# Nanobody substitutions against a TetR-family regulator from Salinibacter

## The target and its site

The target is a transcriptional regulator of the TetR family from Salinibacter, a family whose members typically bind DNA; the chain shown may be only one domain of it. Structures and binding effects alike are computational inferences here, not laboratory observations.

Target: MPRSPTFDRDAKVEQAMQLFWEKGYESTSVQDLVDHLGLNRSSLYNAFGGKHELYLEALDRYRQEDIEWLRGQLREAPTALKGIRQAFVTVAERATESCCGCFTTNAAVECAPRDASTQKRARESFEKMRSLFRTAVEQAQEEGAVDPSRDAKALGCHLTNVYNGIHLTAKTDPPDAVVQDIVEETLRGLTCSARDASP

Starting nanobody: QVQLVESGGGLVQPGGSLRLSCAASRSLYSFLSVGWYRQAPGKERESVASHVIFGPNEYADSVKGRFTISRDNAKNTVYLQMNSLKPEDTAVYYCTTKDISTKEESWGQGTQVTVSS

A model of the two together, with the target as the first chain:
């Protein structure tokens, strides 16, 4: 039987995730990985299969945590609208503090058009996000916070797009108010009735 | 109120390893950040390792490559794997969290790590 690795495999995936998140897939060389992880090339290939396989594993770790975090925010809040608000406020705050953006969105932009494995993963994450936001909107409609005549499926798509867009916008290091304005206009649009739609 | 309970400290020889654990009374997903600080006798507390949502893990320069923060979300537990320990790592280690909504910081009681021949 082959010997177990002499290192903490999960810790190495986390370290690789940090490097890929900062540099992107193409800009990260195998040498960068061996230097960052403190492994030789043989150990890297034996443990993970290669750069692409390690990238996908890192992406999957990020995706799982990202989706579970969003689910928690939306489900654990006192009301559905408060959950939606907190999710947007939090992503806006973290995105403006971080230089790295969202790993899943970065992967979609960089790799998905030419990498079916990355495309599938990004698509699945975005589908889950749309479903989570749709469910939260439906609950907010039941609670009386969102007009029940609005299309919750369409709102879920819109909220997901804005959520991902905040990560992109923040990477350009805009004035602080830009991301804040995006969040406030999104939430206003979500709760706006026909009678309250005045500018 | 969040309760944080550290364990896993102790006495170890230089070059040895320890794994610290911090059990939280709430879901780790409810925190903006989780992390580890340490305080050596007569010194100020310093950040050792942290995880902030939507960001990479961060480490103090003095521990990079030797220490690894990790989490078990199912058990609401944060870990600090400490390898290649040095006498200067001797300190009380504190688990910390920051609430995602209120931004309130919570601290454990600390666990002693002593690295000595």
């Amino acid at each position: 039987m082959p010997r177990s690795p002499t290192f903490d495999r999960d810790a190495k995936v986390e370290q690789a995730m940090q490097l890929f998140w900062e540099k992107g897939y193409e800009s990260t060389s195998v040498q960068d990985l061996v230097d960052h992880l403190g492994l030789n090339r043989s150990s890297l290939y034996n443990a993970f299969g290669g750069k692409h396989e390690l990238y996908l594993e890192a992406l999957d770790r990020y995706r799982q945590e990202d989706i579970e975090w969003l689910r928690g925010q939306l489900r654990e809040a006192p009301t559905a609208l408060k959950g939606i608000r907190q999710a947007f406020v939090t992503v806006a705050e973290r995105a403006t503090e971080s230089c790295c953006g969202c790993f899943t969105t970065n992967a979609a932009v960089e790799c998905a058009p030419r990498d079916a494995s990355t495309q599938k993963r990004a698509r699945e994450s975005f589908e889950k996000m749309r479903s989570l936001f749709r469910t939260a909107v439906e609950q907010a409609q039941e609670e009386g916070a969102v007009d029940p005549s609005r299309d919750a499926k369409a709102l879920g798509c819109h909220l997901t797009n804005v959520y991902n867009g905040i990560h992109l916008t923040a990477k350009t290091d805009p004035p602080d108010a830009v991301v804040q304005d995006i969040v406030e206009e999104t939430l206003r649009g979500l709760t706006c009735s026909a009678r309250d739609a005045s500018p | 109120q969040v309760q944080l309970v550290e364990s896993g400290g102790g006495l170890v020889q230089p070059g040895g390893s320890l794994r610290l654990s911090c059990a939280a009374s709430r879901s780790l997903y409810s925190f903006l950040s989780v992390g580890w600080y340490r305080q050596a006798p007569g010194k100020e507390r310093e950040s050792v390792a942290s995880h902030v949502i939507f960001g990479p893990n961060e480490y103090a320069d003095s521990v990079k490559g030797r220490f690894t923060i990790s989490r078990d979300n199912a058990k609401n537990t944060v870990y600090l794997q400490m390898n290649s320990l040095k006498p200067e790592d001797t300190a009380v280690y504190y688990c910390t969290t920051k609430d995602i909504s209120t931004k309130e910081e919570s601290w454990g009681q600390g666990t002693q790590v002593t690295v000595s021949s």

Numbering is sequential along each chain, the nanobody's included. The nanobody was modelled against a mostly helical face of the target, where Trp21 and Trp69 offer aromatic surface, Arg94 a positive charge, and Glu14, Glu65, Glu68 and Glu93 negative ones. From the binder, Tyr29 and Leu32 (CDR1) lay against Glu68 and Trp69, and against Arg94, respectively. In CDR2, Ile53 and Phe54 covered Trp69 and Arg94, Pro56 touched Gln18, and Asn57 hydrogen-bonded to Glu14. Ile100 (CDR3) met Trp69 and Thr90, while Arg71 and Lys103 formed salt bridges with Glu65 and Glu93.

## CDR1 beside Arg94, and the CDR2 tip

Trial 1 made the substitution L32D in CDR1. It was predicted to bind more weakly than the baseline, which stayed unchanged. Leu32 had rested on the target's Arg94; the model gave Asp32 no dependable placement. Asp could in principle attract Arg94, but that may not have repaid the loss of a hydrophobic side chain.

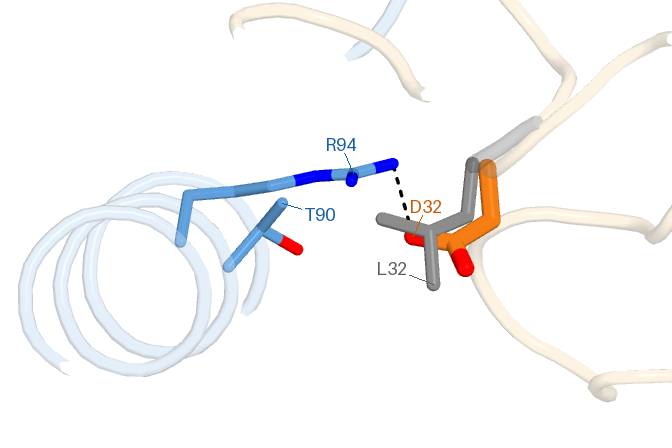
L32D, with the old side chain in gray, the new one in orange, and the target's Thr90 and Arg94 in blue. Throughout, dashed lines are the polar contacts of just the one model drawn; the text counts only contacts that most of the models share.

Trial 2 combined I53V and F54H, neighbors at the tip of CDR2. Predicted affinity was much higher, and both substitutions entered the baseline. Val53 kept the backbone hydrogen bond to Arg94 and the contact with Trp69, and gained Thr90. His54 still covered Trp69, Thr90, Val91 and Arg94, gave up His167, and hydrogen-bonded to Tyr163. Histidine is both aromatic and polar, which may suit this mixed patch, though the pair was never separated.

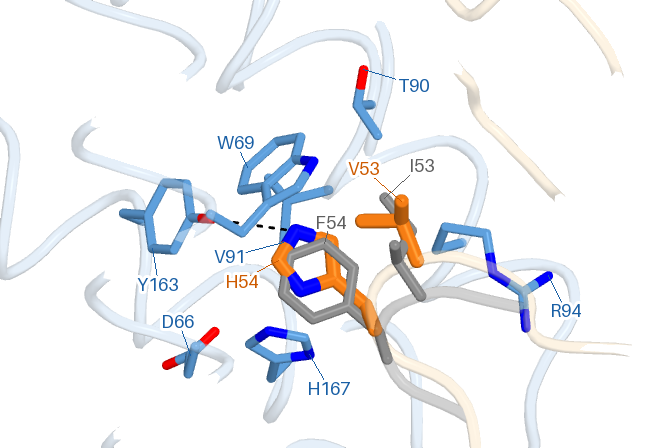
F54H and I53V, shown with target residues Asp66, Trp69, Thr90, Val91, Arg94, Tyr163 and His167.

Trial 3 paired E58Q in CDR2 with S101L in CDR3. The result came out behind the baseline in the prediction. Glu58 had only grazed Gln18, and Gln58 had no steady contact. Ser101 had hydrogen-bonded to Gln86; Leu101 packed against Arg85, Gln86 and Val89 instead. Leucine's side chain cannot hydrogen-bond, a possible reason for the drop, although Leu32 also lost its contact with Arg94 and His54 its bond to Tyr163.

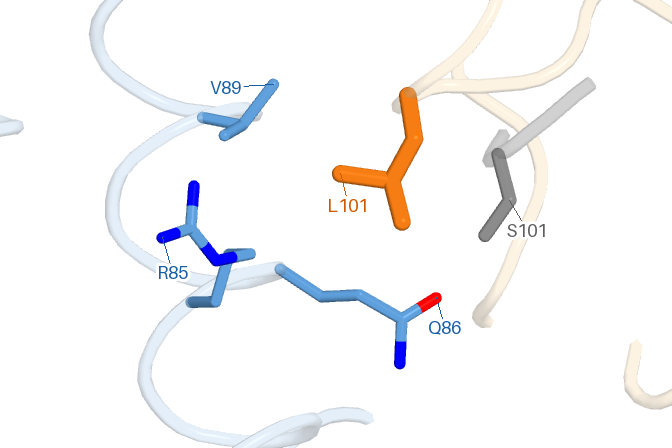
S101L, shown with target residues Arg85, Gln86 and Val89.

## CDR1 and CDR2 around the two tryptophans

Trial 4 brought together Y29W in CDR1 and P56R and Y59R in CDR2. The set was predicted to be severely damaging, so none was kept. Tyr29 had contacted Glu68, Trp69 and Gly72, with a backbone hydrogen bond to Gln73; Pro56 had packed on Trp21, and Tyr59 had hardly met Gln18. No new side chain was placed reliably, so the contacts cannot say which substitution did the harm.

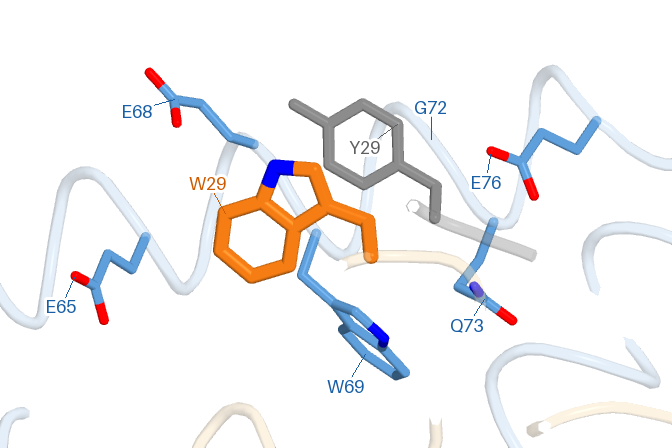
Y29W, shown with target residues Glu65, Glu68, Trp69, Gly72, Gln73 and Glu76.

Trial 5 tested Y29T alone. It was predicted to bind far more weakly, and Tyr29 stayed. Threonine is smaller and has no aromatic ring to lay on Trp69, but its position in the model was too uncertain to show what became of the old contacts. The cause therefore stays open.

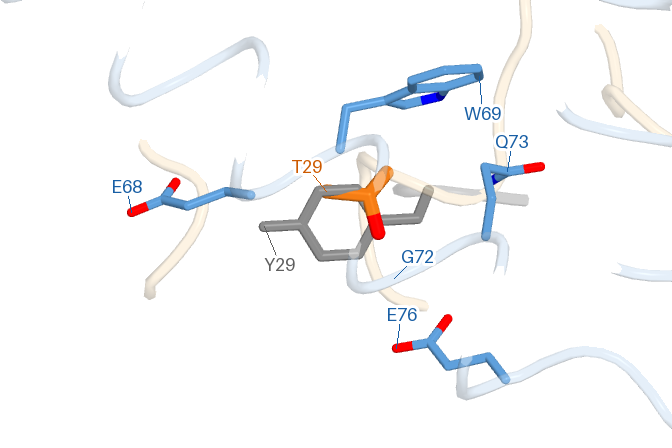
Y29T, shown with target residues Glu68, Trp69, Gly72, Gln73 and Glu76.

Trial 6 joined H51Y, V53P and P56S, all in CDR2. Predicted affinity was much lower, and the baseline stood. His51 had no steady target contact to lose. Val53 had its backbone hydrogen bond to Arg94, and Pro56 its packing on Trp21. Proline stiffens a backbone, which may have disturbed the bond at position 53, but the new pose was unreliable and the three effects cannot be divided.

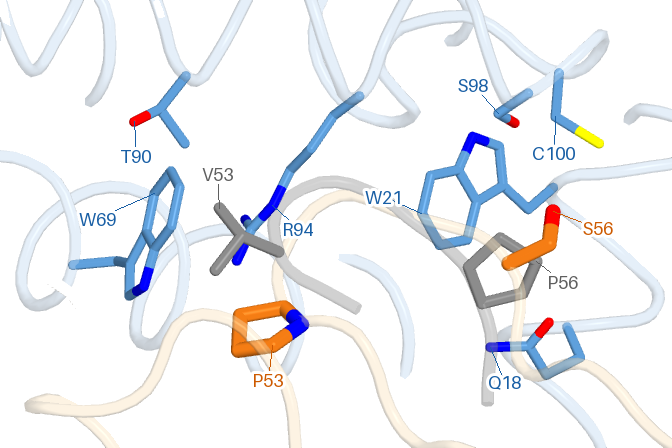
V53P and P56S, shown with target residues Gln18, Trp21, Trp69, Thr90, Arg94, Ser98 and Cys100.

Trial 7 put V53W and N57T in CDR2 together with I100F in CDR3. The trio was predicted to weaken binding greatly and was dropped. Val53 had sat on Trp69 and Thr90, Asn57 had hydrogen-bonded to Glu14, and Ile100 had touched Trp69, Gln86 and Thr90. Two of the replacements are much bulkier than the originals, so crowding is plausible, but no trustworthy new contacts were available to test that.

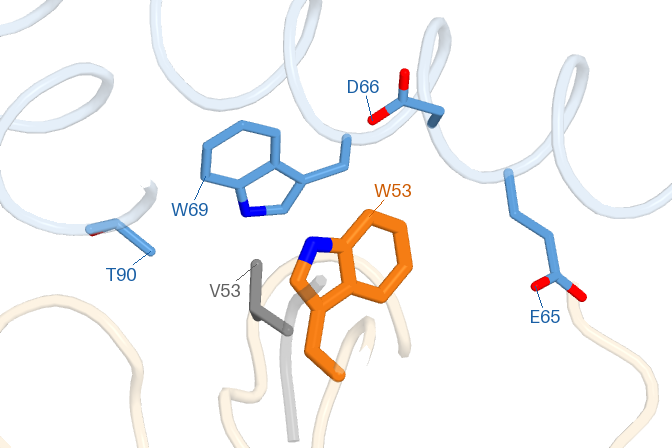
V53W, shown with target residues Glu65, Asp66, Trp69 and Thr90.

Trial 8 placed arginine at two positions, L32R in CDR1 and S101R in CDR3. This pair fell far behind in the prediction, leaving the baseline as it was. Leu32 had packed on Arg94 and Ser101 had hydrogen-bonded to Gln86. A positive charge facing Arg94 would probably be repelled, though the new placement was not dependable and S101R may share the blame.

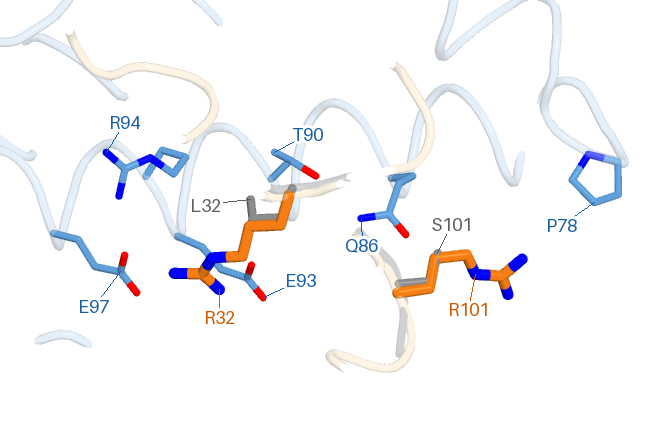
L32R and S101R, laid onto the earlier design's pose, with target residues Pro78, Gln86, Thr90, Glu93, Arg94 and Glu97.

Trial 9 combined V34M in CDR1 with G55Q and P56L in CDR2. Together they were predicted to be advantageous, and all three joined the baseline. Residue 34 had no steady target contact before or after. Gln55 lightly reached Glu97 and Ser98 as well as Trp21 and Arg94, the two residues Gly55 had grazed. Leu56 kept Trp21 and added Gln18. A flexible hydrophobic chain may suit Trp21, but no variant isolated P56L.

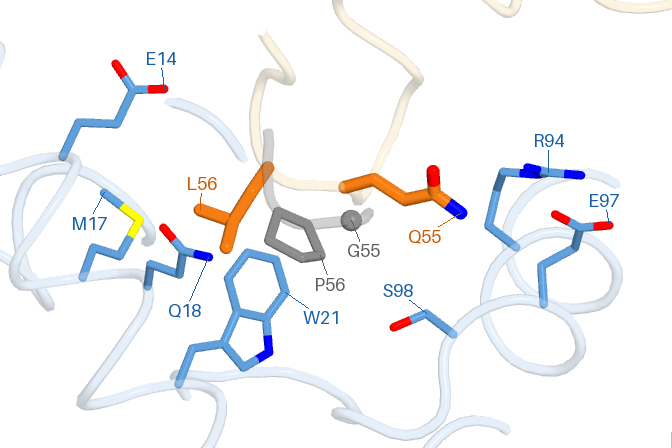
P56L and G55Q, shown with target residues Glu14, Met17, Gln18, Trp21, Arg94, Glu97 and Ser98.

## CDR3 near Gln86, and its neighboring loops

Trial 10 changed CDR3 alone, with I100Y. It was predicted to be strongly damaging, and Ile100 remained. Tyr100 gained Trp69 and Gln73, and hydrogen-bonded to Gln73 and to the backbone of Gln86, but lost Thr90. Elsewhere, Ser27 lost its hydrogen bond to Glu76, Tyr29 its backbone bond to Gln73, and Lys103 its salt bridge with Glu93. Tyrosine's larger size may have forced these shifts.

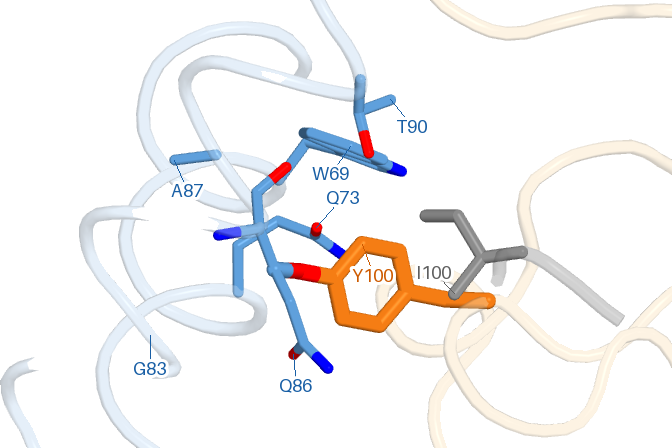
I100Y, shown with target residues Trp69, Gln73, Gly83, Gln86, Ala87 and Thr90.

Trial 11 returned to CDR1 with Y29K. Predicted affinity was far lower, so Tyr29 was retained. It had been touching Glu68, Trp69, Gly72 and Glu76, with its backbone bonded to Gln73. Lysine's positive charge might have been expected to suit the two glutamates, so charge alone does not explain the result, and the model offered no reliable new contacts.

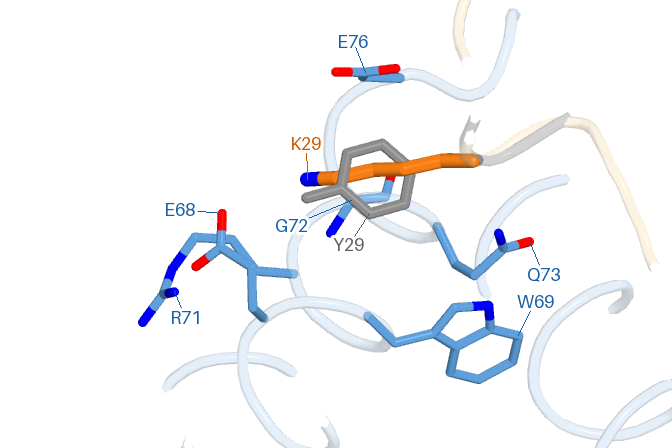
Y29K, laid onto the earlier design's pose, with target residues Glu68, Trp69, Arg71, Gly72, Gln73 and Glu76.

Trial 12 combined Q55H and Y59N in CDR2 with I100T in CDR3. The set was predicted to bind far more weakly and was set aside. His55 actually gained a hydrogen bond to the backbone of Glu97, and Thr100 touched Trp69 and Gln73 as well as Gln86 and Thr90. Tyr59 had little contact to lose. The contacts listed do not account for so large a drop.

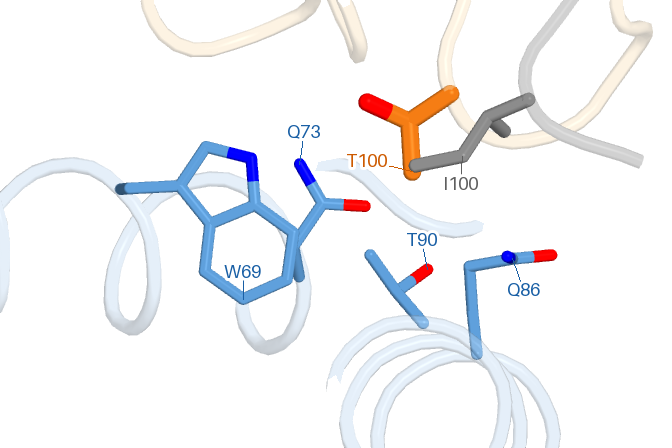
I100T, shown with target residues Trp69, Gln73, Gln86 and Thr90.

Trial 13 paired L56F with N57L in CDR2. It ranked behind the baseline in the prediction, so Leu56 and Asn57 stayed. Phe56 kept Gln18 and Trp21 and added Glu22 and Cys100. Leu57 still packed on Glu14 and gained a backbone hydrogen bond to Gln18, but its side chain could not replace asparagine's hydrogen bond to Glu14. That loss may have mattered more than the added contacts.

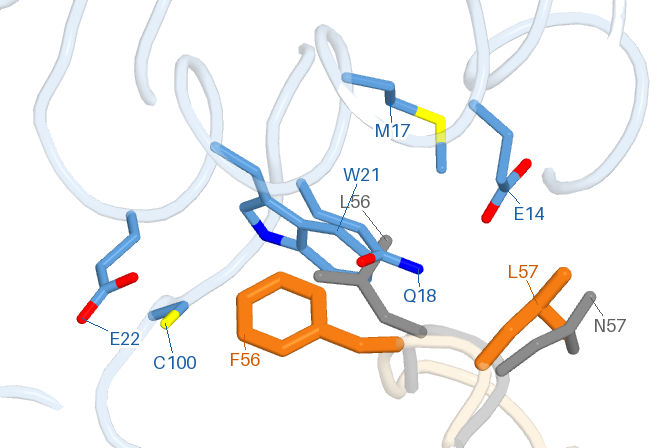
L56F and N57L, shown with target residues Glu14, Met17, Gln18, Trp21, Glu22 and Cys100.

Trial 14 combined Y29D in CDR1 with L56F in CDR2. The pair was predicted to be highly damaging and was not carried forward. Tyr29 had neighbored Glu68 and Glu76, where aspartate's negative charge would probably be repelled. Neither new side chain was placed with confidence, and the share due to Phe56 is unknown.

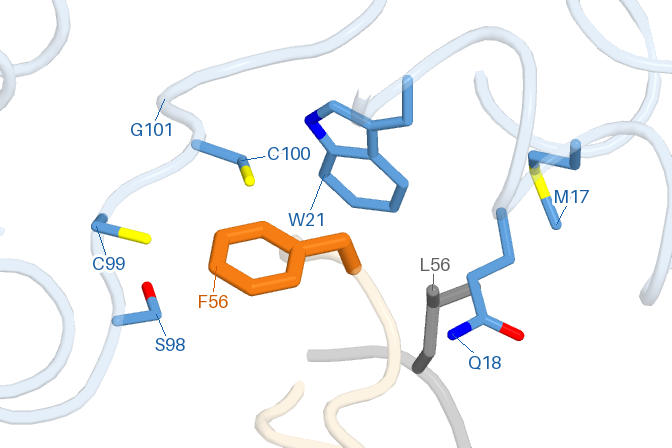
L56F, shown with target residues Met17, Gln18, Trp21, Ser98, Cys99, Cys100 and Gly101.

Trial 15 tested I100F alone. It was predicted to weaken binding, and Ile100 held its place. Phe100 gained Trp69 and Gln73, kept Thr90, and lost Gln86. Arg19 formed a new salt bridge with Asp8, while Lys103 lost its own with Glu93. The larger ring may simply fit less well here, despite its aromatic contact with Trp69.

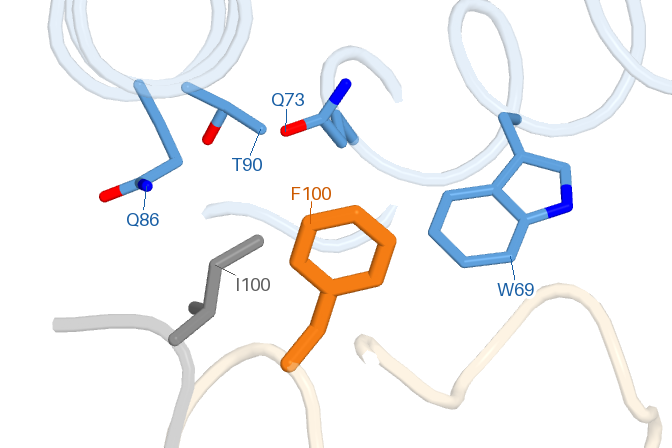
I100F, shown with target residues Trp69, Gln73, Gln86 and Thr90.

Trial 16 tested Y29T again, now alongside Met34, Gln55 and Leu56. This time it was predicted to bind much more tightly, and Thr29 entered the baseline. It gave up Glu68, Gly72 and Glu76 but kept Trp69 and the backbone bond to Gln73. His54 regained His167, and Gln55 hydrogen-bonded to Glu97. Ser27 and Lys103 lost their polar contacts with Glu76 and Glu93. The reversal from Trial 5 suggests dependence on the surrounding residues, but the contacts do not prove why.

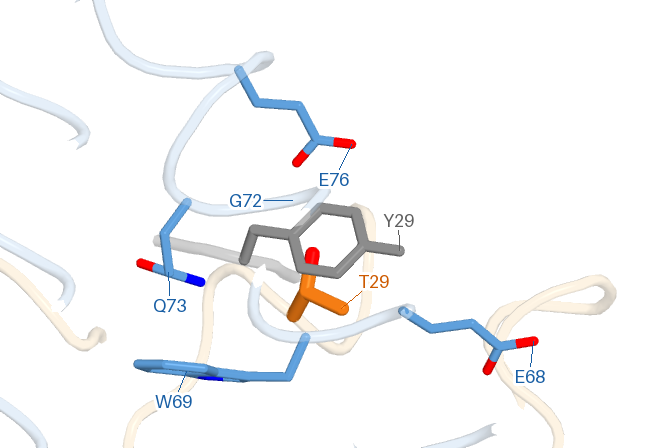
Y29T, shown with target residues Glu68, Trp69, Gly72, Gln73 and Glu76.

The overall best was therefore the design from Trial 16, predicted to bind far more tightly than the start. It carries Y29T, V34M, I53V, F54H, G55Q and P56L.

Final nanobody: QVQLVESGGGLVQPGGSLRLSCAASRSLTSFLSMGWYRQAPGKERESVASHVVHQLNEYADSVKGRFTISRDNAKNTVYLQMNSLKPEDTAVYYCTTKDISTKEESWGQGTQVTVSS

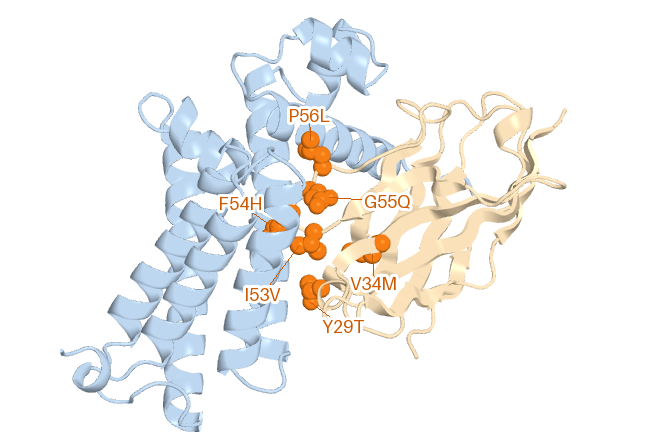
The whole final complex, with the target in pale blue, the binder in pale orange, and the side chains that differ from the start as orange spheres.

## What this target wants from a binder

The predictions favor a CDR2 that covers the ground between Trp69, Arg94 and Trp21. Position 53 favors a small hydrophobic residue such as valine; proline and tryptophan appeared only in losing combinations. Position 54 favors histidine, beside Trp69 and Arg94. Gln55 reaches Arg94 and Glu97, and Leu56 covers Trp21 and Gln18, though their separate contributions are unknown. Asn57 is worth keeping for its hydrogen bond to Glu14.

In CDR1, leucine is favored at position 32 against Arg94, and both charged replacements fared worse. Position 29 depends on context: threonine is favored in the final background, but tyrosine was in the earlier one. Lysine did badly there, as did tryptophan and aspartate in combinations.

In CDR3, isoleucine is favored at position 100. Phenylalanine and tyrosine each lost when tested alone, and threonine lost in company. Ser101 is best left alone, with less certainty. The framework's Arg71, paired with Glu65, was never varied and is a sensible contact to preserve.

Above all, the predictions caution against counting contacts: Tyr100 and His55 both gained hydrogen bonds in designs that fell far behind.